# Designing a minibinder against an ester cyclase

The surface this binder covers on its target, an ester cyclase, combines an exposed helix with neighbouring loops that carry proline, glycine, phenylalanine and arginine. The binder is a helical miniprotein of 81 residues.

Target: MGTHENKATAVAVHTRAIPGNHGDALATLLGPGFRNHDTSPGCEGGVDALLAMMHWYDEAFEDQRVEVLHAVAEGDLVALHVELSARHTGFFRGVAPTGRRFRVREMHVLRFVEGQEVEHWCVRDESALVRALAHPAPVGAG

Starting design: MKEEHKKFIKEFKKEFPDLLKFLKKTYNIKNPLDRNKALEKLADYFGLFYFQKYGEIADFKDPEIHELAYDLVNVILDELA

Structure prediction before any mutation:
């Protein structure tokens, strides 16, 4: 597949399939043996792990939106610079819902084989996410 | 596993017994999707507990923090299995 088609698929994964927990749409875009390399500790990074992360986000956030700021493709790789926004409506990191909309910027790299995503790496601006949650003060030891 | 990790994990379980009951009731750890859902909850609460103890955000890019979280998640998921 050409780099243009891979870029379009990467954009669809991150703007249409992942936000709002659209697992059926996601399944059509991932290739066999999909592996996410930047996961929570102890996670093996397969499709089930990605679906679980999407479920966790869907429990914590409403009206998730992803805006692509930049997209570049070369060879079998696509790099995306995106901004995720959502309302904080469920528990996240032990913080009770604030009702506030937050924004966090992310960098993603996707590798493609025959037009399907087979590998993923990312970096997320965690300080912006923590600030949006208005932490610290959870209950101390009981 | 390091002794300091065993102590941290023991204290975590003492702090969040209701979380552990919820995970056991809600998820079948032998199912891969459920195992990963439980894992994300544990990582979420690891960050909360880490901040409670040290006053710092747990950055999983830090190898020492990653290793502690890894040990905690695996020990607890194995116990729930």
């Amino acid at each position: 597949m050409g780099t243009h088609e891979n870029k379009a698929t990467a954009v669809a994964v991150h703007t249409r399939a992942i936000p709002g927990n659209h697992g059926d749409a996601l399944a059509t875009l991932l290739g066999p043996g999909f592996r996410n390399h930047d996961t929570s500790p102890g996670c093996e990074g397969g499709v089930d792990a990605l679906l679980a992360m999407m479920h966790w986000y869907d429990e914590a956030f409403e009206d998730q939106r992803v805006e692509v700021l930049h997209a570049v493709a070369e060879g079998d790789l696509v790099a995306l610079h995106v901004e995720l926004s959502a309302r904080h409506t469920g528990f996240f990191r032990g913080v009770a819902p604030t009702g506030r909309r937050f924004r966090v910027r992310e960098m993603h790299v996707l590798r493609f084989v025959e037009g399907q995503e087979v590998e993923h790496w990312c970096v997320r601006d965690e300080s912006a996410l923590v600030r949006a949650l208005a932490h610290p003060a959870p209950v101390g030891a009981g | 596993m390091k002794e300091e990790h065993k102590k941290f994990i023991k204290e975590f379980k003492k702090e969040f017994p209701d979380l552990l009951k919820f995970l056991k009731k809600t998820y079948n750890i032998k199912n891969p999707l459920d195992r990963n859902k439980a894992l994300e909850k544990l990582a979420d609460y690891f960050g909360l507990f880490y901040f409670q103890k040290y006053g710092e955000i747990a950055d999983f890019k830090d190898p020492e923090i990653h290793e502690l979280a890894y040990d905690l998640v695996n020990v607890i998921l194995d116990e729930l299995a």

All structures and binding effects here come from a predictive model, not from experiments. Each mutant is compared with the working design, the best one so far.

## Mutant 1: F60L

Q: The binder's loop residue Phe60 rests on target Pro41. What does F60L do?

A: Predicted affinity falls sharply, and the starting design stays. The model cannot place this mutant reliably, but proline may prefer a flat aromatic partner.

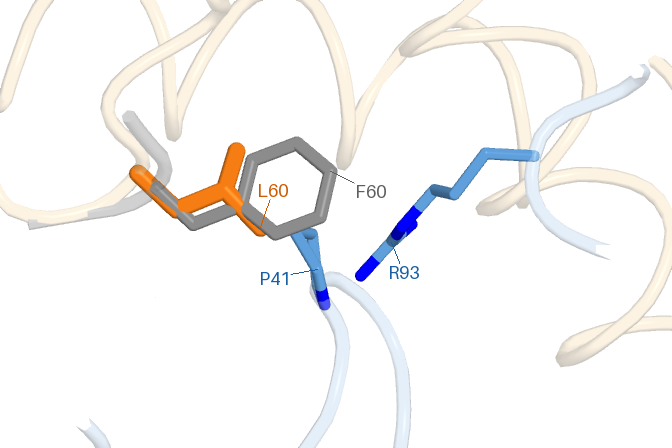
F60L overlaid on the starting pose, with the old side chain gray, the new one orange, and target Pro41 and Arg93 blue. Here and below, any dashes link polar atoms that lie close in one sampled model; the text counts only contacts that most of the models share.

## Mutant 2: L39H

Q: Leu39, in binder helix 3, lies against target Gly42 and Cys43. How does L39H fare?

A: It is a far poorer predicted binder and is dropped. No dependable pose emerges; perhaps a rigid, polar ring fits badly against this loop.

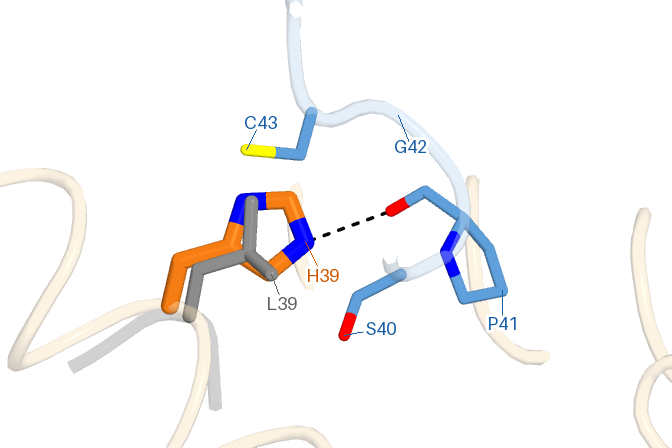
L39H beside target Gly42 and Cys43.

## Mutant 3: E15L and F60M

Q: Glu15, in binder helix 1, has no lasting target contact, while Phe60 meets target Pro41. What follows from E15L with F60M?

A: The pair is much less likely to bind, by the model, and is discarded. Losing the ring is a plausible cause, but the pose is uncertain and neither edit is tested alone.

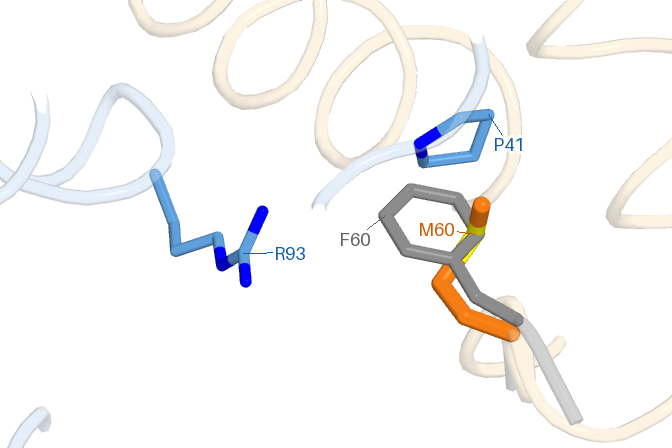
F60M overlaid on the starting pose near target Pro41 and Arg93.

## Mutant 4: K37Q and L39R

Q: In binder helix 3, Lys37 touches target Ala52 and His55, and Leu39 touches target Gly42 and Cys43. What about K37Q with L39R?

A: The predicted effect is strongly negative, so neither is kept. Arginine may crowd the loop, although without a trustworthy pose or separate tests, either edit could be responsible.

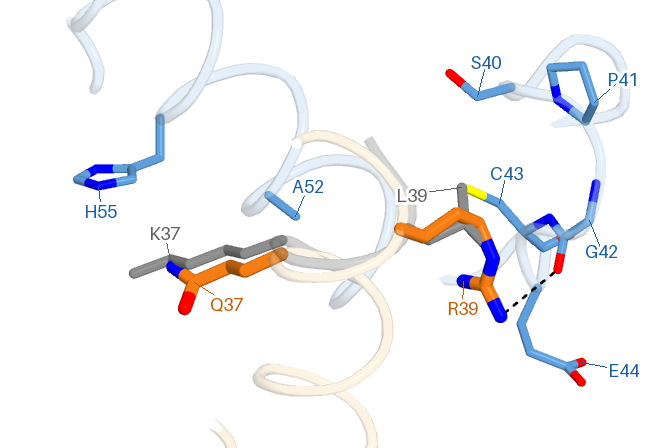
K37Q and L39R with target Gly42, Cys43, Ala52 and His55.

## Mutant 5: L39A

Q: L39A shortens the binder leucine facing target Gly42 and Cys43. What happens?

A: Predicted affinity rises greatly, and this becomes the working design. Ala39 still touches Cys43. Binder Asn36 gains a hydrogen bond to the backbone of target Glu44, and binder Glu40 reaches target Cys43 and Met53. A small side chain probably lets the helix settle closer.

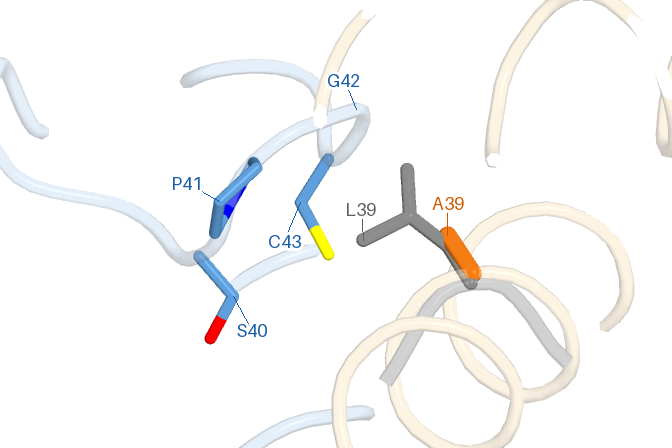
L39A beside target Gly42 and Cys43.

## Mutant 6: K37V

Q: Binder Lys37 spans target Ala52 and His55. How does K37V compare?

A: It is inferior by the score, so lysine stays. Valine keeps Ala52 but seems too short to reach His55.

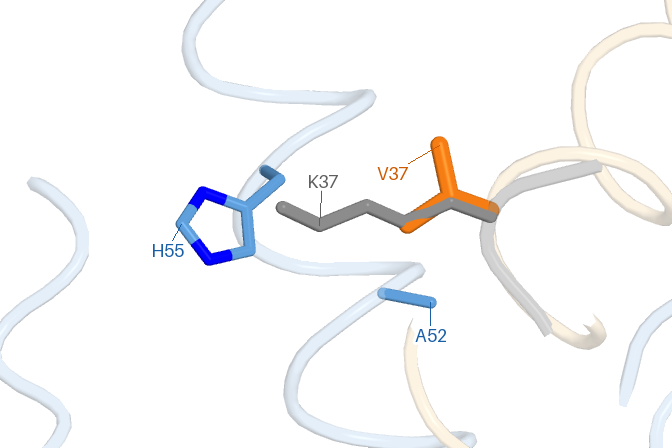
K37V facing target Ala52 and His55.

## Mutant 7: R35Y and K61H

Q: Arg35, in binder helix 3, forms a salt bridge with target Glu44, and binder loop residue Lys61 grazes target Arg124 and Asp125. What do R35Y and K61H do together?

A: Predicted affinity falls steeply, and both are dropped. Tyrosine cannot make the salt bridge, which may matter, but the pose is unreliable and the two effects cannot be separated.

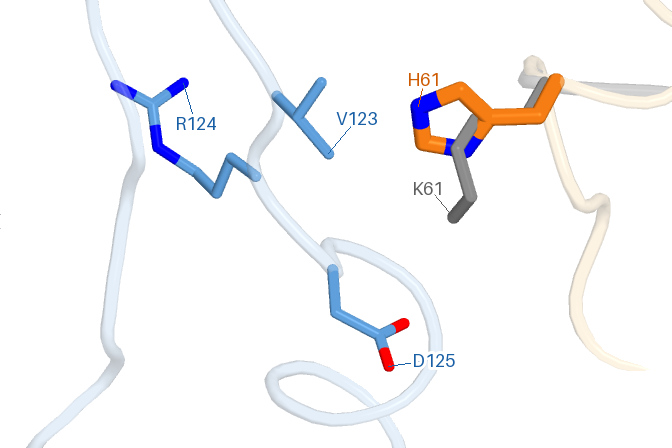
K61H overlaid on the working design's pose near target Arg124 and Asp125.

## Mutant 8: F60L

Q: With Ala39 in the binder, its Phe60 touches target Pro41 and Arg93. What does F60L do here?

A: The mutant is a poorer predicted binder and is set aside. Leu60 retains only Pro41, though binder Asn36 picks up target Cys43. Leucine trails in both backgrounds, suggesting that the broad ring covers this site better.

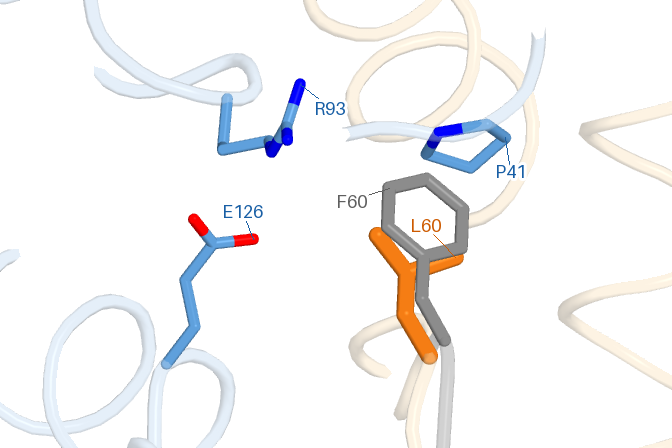
F60L near target Pro41 and Arg93.

## Mutant 9: P32S and G47V

Q: In binder helix 3, Pro32 sits against target Asp48, and Gly47 brushes target Arg93. What comes of P32S with G47V?

A: The predicted effect is positive, and both join the working design. Ser32 hydrogen-bonds to target Glu44 and Asp48. Binder Val47 and Asp44 now press against Arg93, while binder Phe60 leaves it. The new hydrogen bonds, the added packing or both could explain the gain.

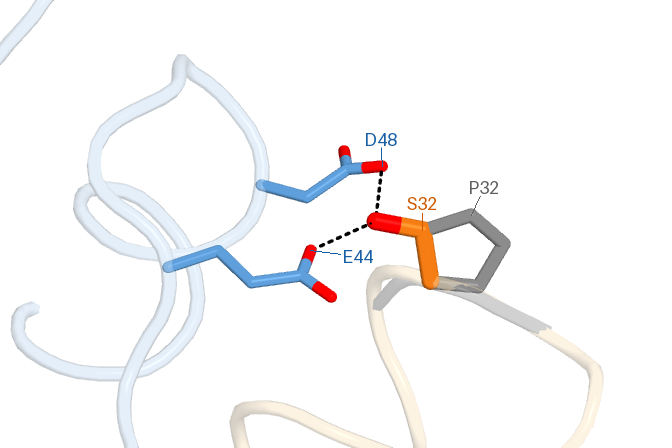
P32S beside target Glu44 and Asp48.

## Mutant 10: V47W

Q: Binder Val47 leans on target Arg93. How does V47W fare?

A: Predicted affinity is about unchanged, and valine stays. Tryptophan adds target Glu126, Ser127 and Val130, and binder Glu40 gains a salt bridge to Arg93. Other contacts disappear, including the bridge from binder Lys41 to target Glu59, so gains and losses may cancel.

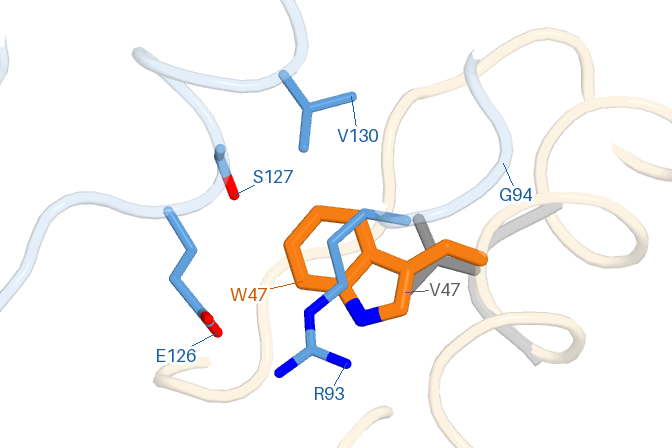
V47W with target Arg93, Glu126, Ser127 and Val130.

## Mutant 11: K37I

Q: K37I replaces the binder lysine lying across target Ala52 and His55. What is the result?

A: The mutant is roughly level by the score and is not adopted. Isoleucine holds both contacts, though binder Ser32 loses its hydrogen bond to target Glu44. Taken with K37V, this suggests that reach matters more than charge.

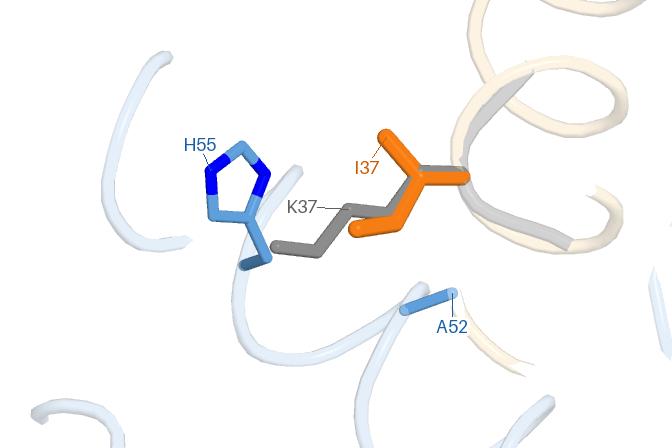
K37I facing target Ala52 and His55.

## Mutant 12: N74M

Q: Asn74, in binder helix 4, skims target Gly42. What does N74M change?

A: The predicted effect is neutral, so asparagine remains. Methionine also only skims Gly42, probably because this position lies at the rim.

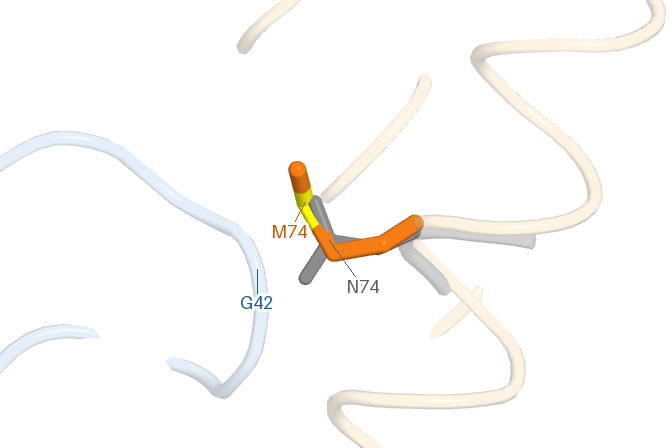
N74M near target Gly42.

## Mutant 13: L48Y

Q: Leu48, in binder helix 3, contacts target Phe91 and Gly94. How does L48Y compare?

A: It is about as likely to bind, by the model, and leucine stays. Tyrosine meets the same residues, so its ring apparently adds little.

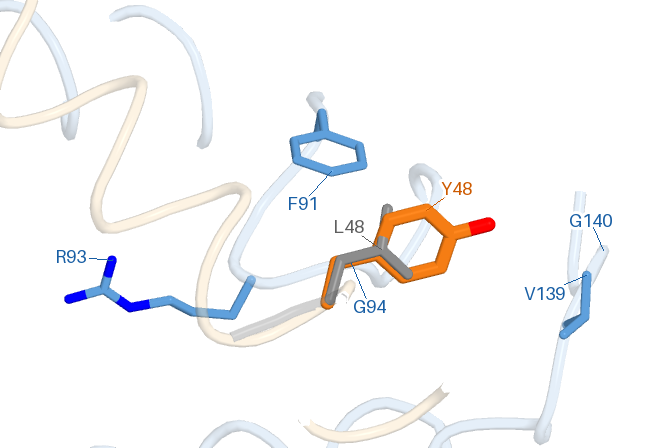
L48Y beside target Phe91 and Gly94.

## Mutant 14: E40K and F60M

Q: Glu40, in binder helix 3, hydrogen-bonds to target Ser40 amid target Cys43, Ala52, Met53 and Trp56. Binder Phe60 covers target Pro41. What do E40K and F60M do?

A: The pair is far inferior by the score and is rejected. Lys40 keeps glutamate's partners but brings positive charge near target Arg93, while Met60 hardly reaches Pro41. Repulsion and lost packing may both contribute.

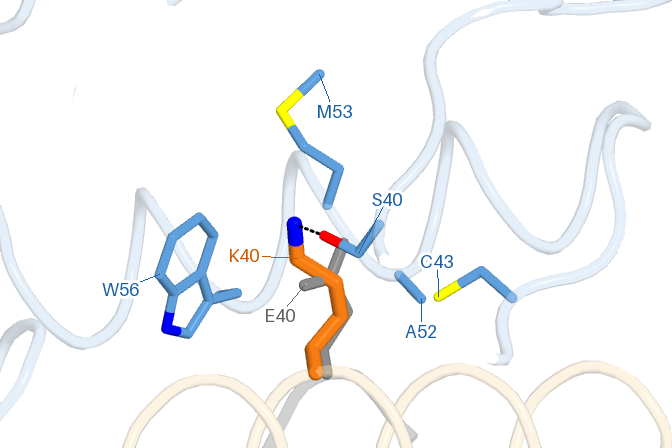
E40K among target Ser40, Cys43, Met53 and Trp56.

## Mutant 15: E40F

Q: Binder Glu40 bonds to target Ser40 and touches target Cys43, Ala52, Met53 and Trp56. What about E40F?

A: Predicted affinity rises, and the working design takes the edit. Phe40 touches all those residues plus target Ala49. The hydrogen bond to Ser40 goes, as do those from binder Ser32 and Asn36 to target Glu44. Filling this largely nonpolar pocket with an uncharged ring probably outweighs the losses.

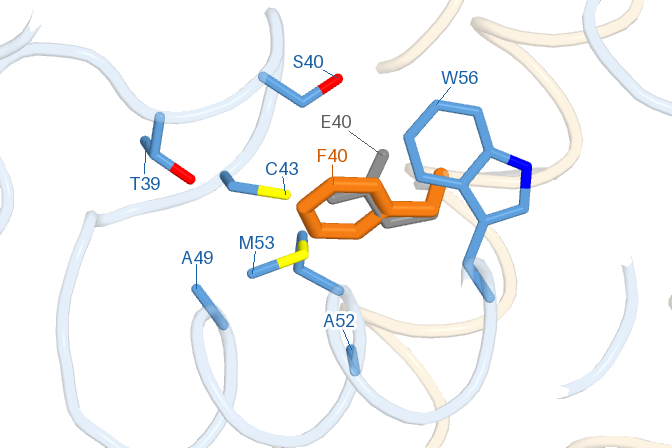
E40F among target Cys43, Ala49, Ala52, Met53 and Trp56.

## Mutant 16: V73Y

Q: Val73, in binder helix 4, rests on target Gly42. What follows from V73Y?

A: Binding is less likely, by the model, so valine stays. Tyrosine adds target Pro41, but binder Tyr70 loses Gly42, and the backbone of binder Ala43 loses its hydrogen bond to target Arg93. The extra bulk may displace its neighbours.

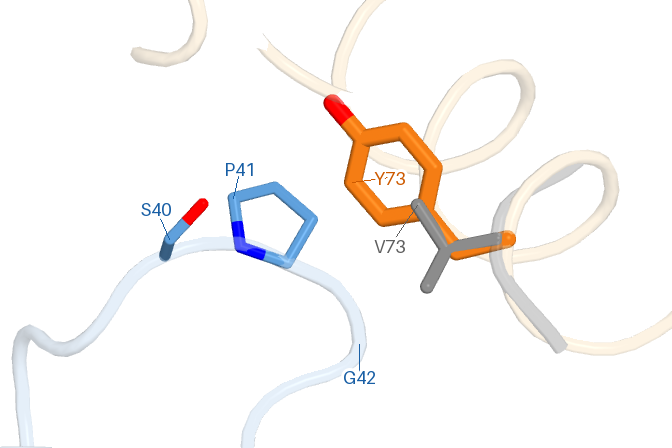
V73Y beside target Pro41 and Gly42.

## Mutant 17: I57Y

Q: Binder loop residue Ile57 meets target Ser127, Val130 and Arg131. How does I57Y fare?

A: It is a comparable predicted binder and is not kept. Tyrosine gives up Ser127 and hydrogen-bonds to target His135, seemingly an even trade.

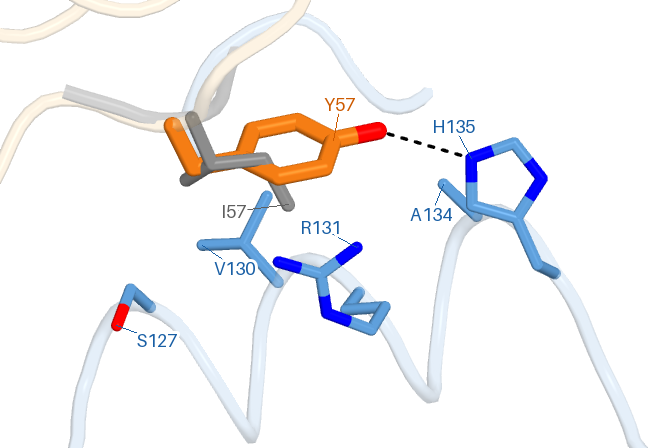
I57Y with target Ser127, Val130, Arg131 and His135.

## Mutant 18: L48Y

Q: With Phe40 in the binder, its Leu48 touches only target Gly94. What does L48Y do now?

A: Predicted affinity holds about steady, and leucine remains. Tyrosine adds target Phe91, and the contacts do not explain why that brings no benefit.

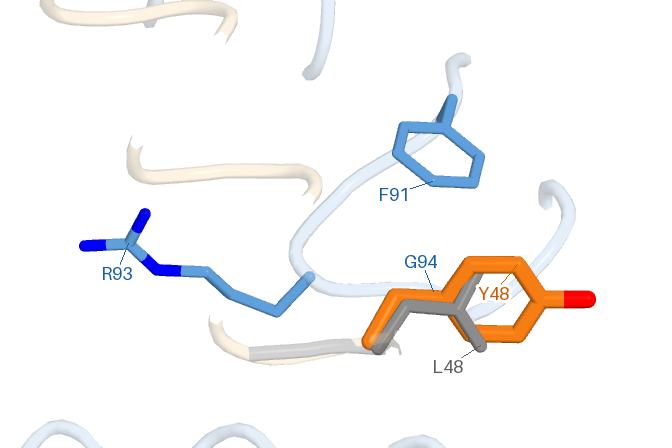
L48Y near target Phe91, Arg93 and Gly94.

## Mutant 19: D44N and V47S

Q: Asp44, in binder helix 3, touches target Phe92, hydrogen-bonds to target Trp56, and holds target Arg93 through a salt bridge and a bond to its backbone. Binder Val47 also touches Arg93. What comes of D44N with V47S?

A: The predicted effect is negative, and neither is kept. Asn44 retains the backbone bond but loses the salt bridge and the Trp56 hydrogen bond. Ser47 gains a hydrogen bond to Arg93, while binder Ala43 loses its own. The missing charge is a likely cause, though neither edit is isolated.

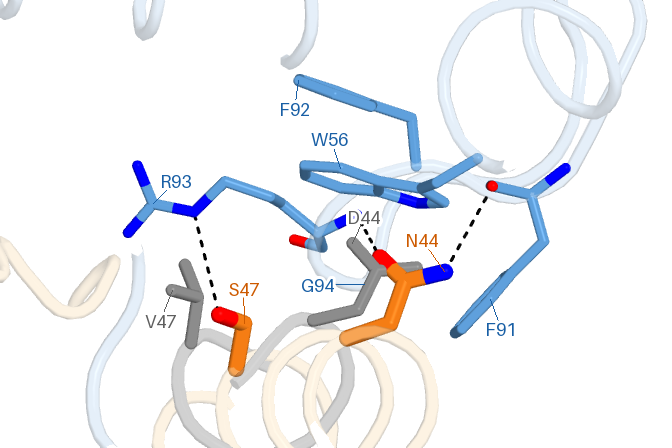
D44N and V47S with target Trp56, Phe92 and Arg93.

## The final design

Mutant 15 is the best overall. It carries P32S, L39A, E40F and G47V, has a confidently modelled interface, and is a far better predicted binder than the start.

Final design: MKEEHKKFIKEFKKEFPDLLKFLKKTYNIKNSLDRNKAAFKLADYFVLFYFQKYGEIADFKDPEIHELAYDLVNVILDELA

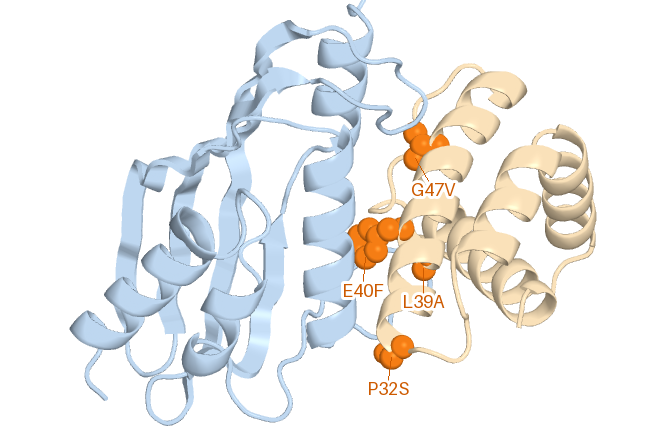
The final complex, with the target pale blue, the binder pale orange and the changed side chains as orange spheres.

## What this target wants

The predictions favor an interface carried by binder helix 3: a small residue at 39 beside the target's Gly42 loop, a nonpolar ring at 40 against target Met53 and Trp56, and enough length at 37 to reach target His55. They also favor binder Phe60 over target Pro41. Binder Ser32 and Val47 are supported as a pair, and an acid at binder position 44 probably suits target Arg93.

The predictions argue against bulk at binder positions 39 and 73, against removing the ring at 60 and, less certainly, against positive charge at 40. Larger side chains at 47, 48, 57 and 74 bring no further predicted gain, even where they touch more of the target.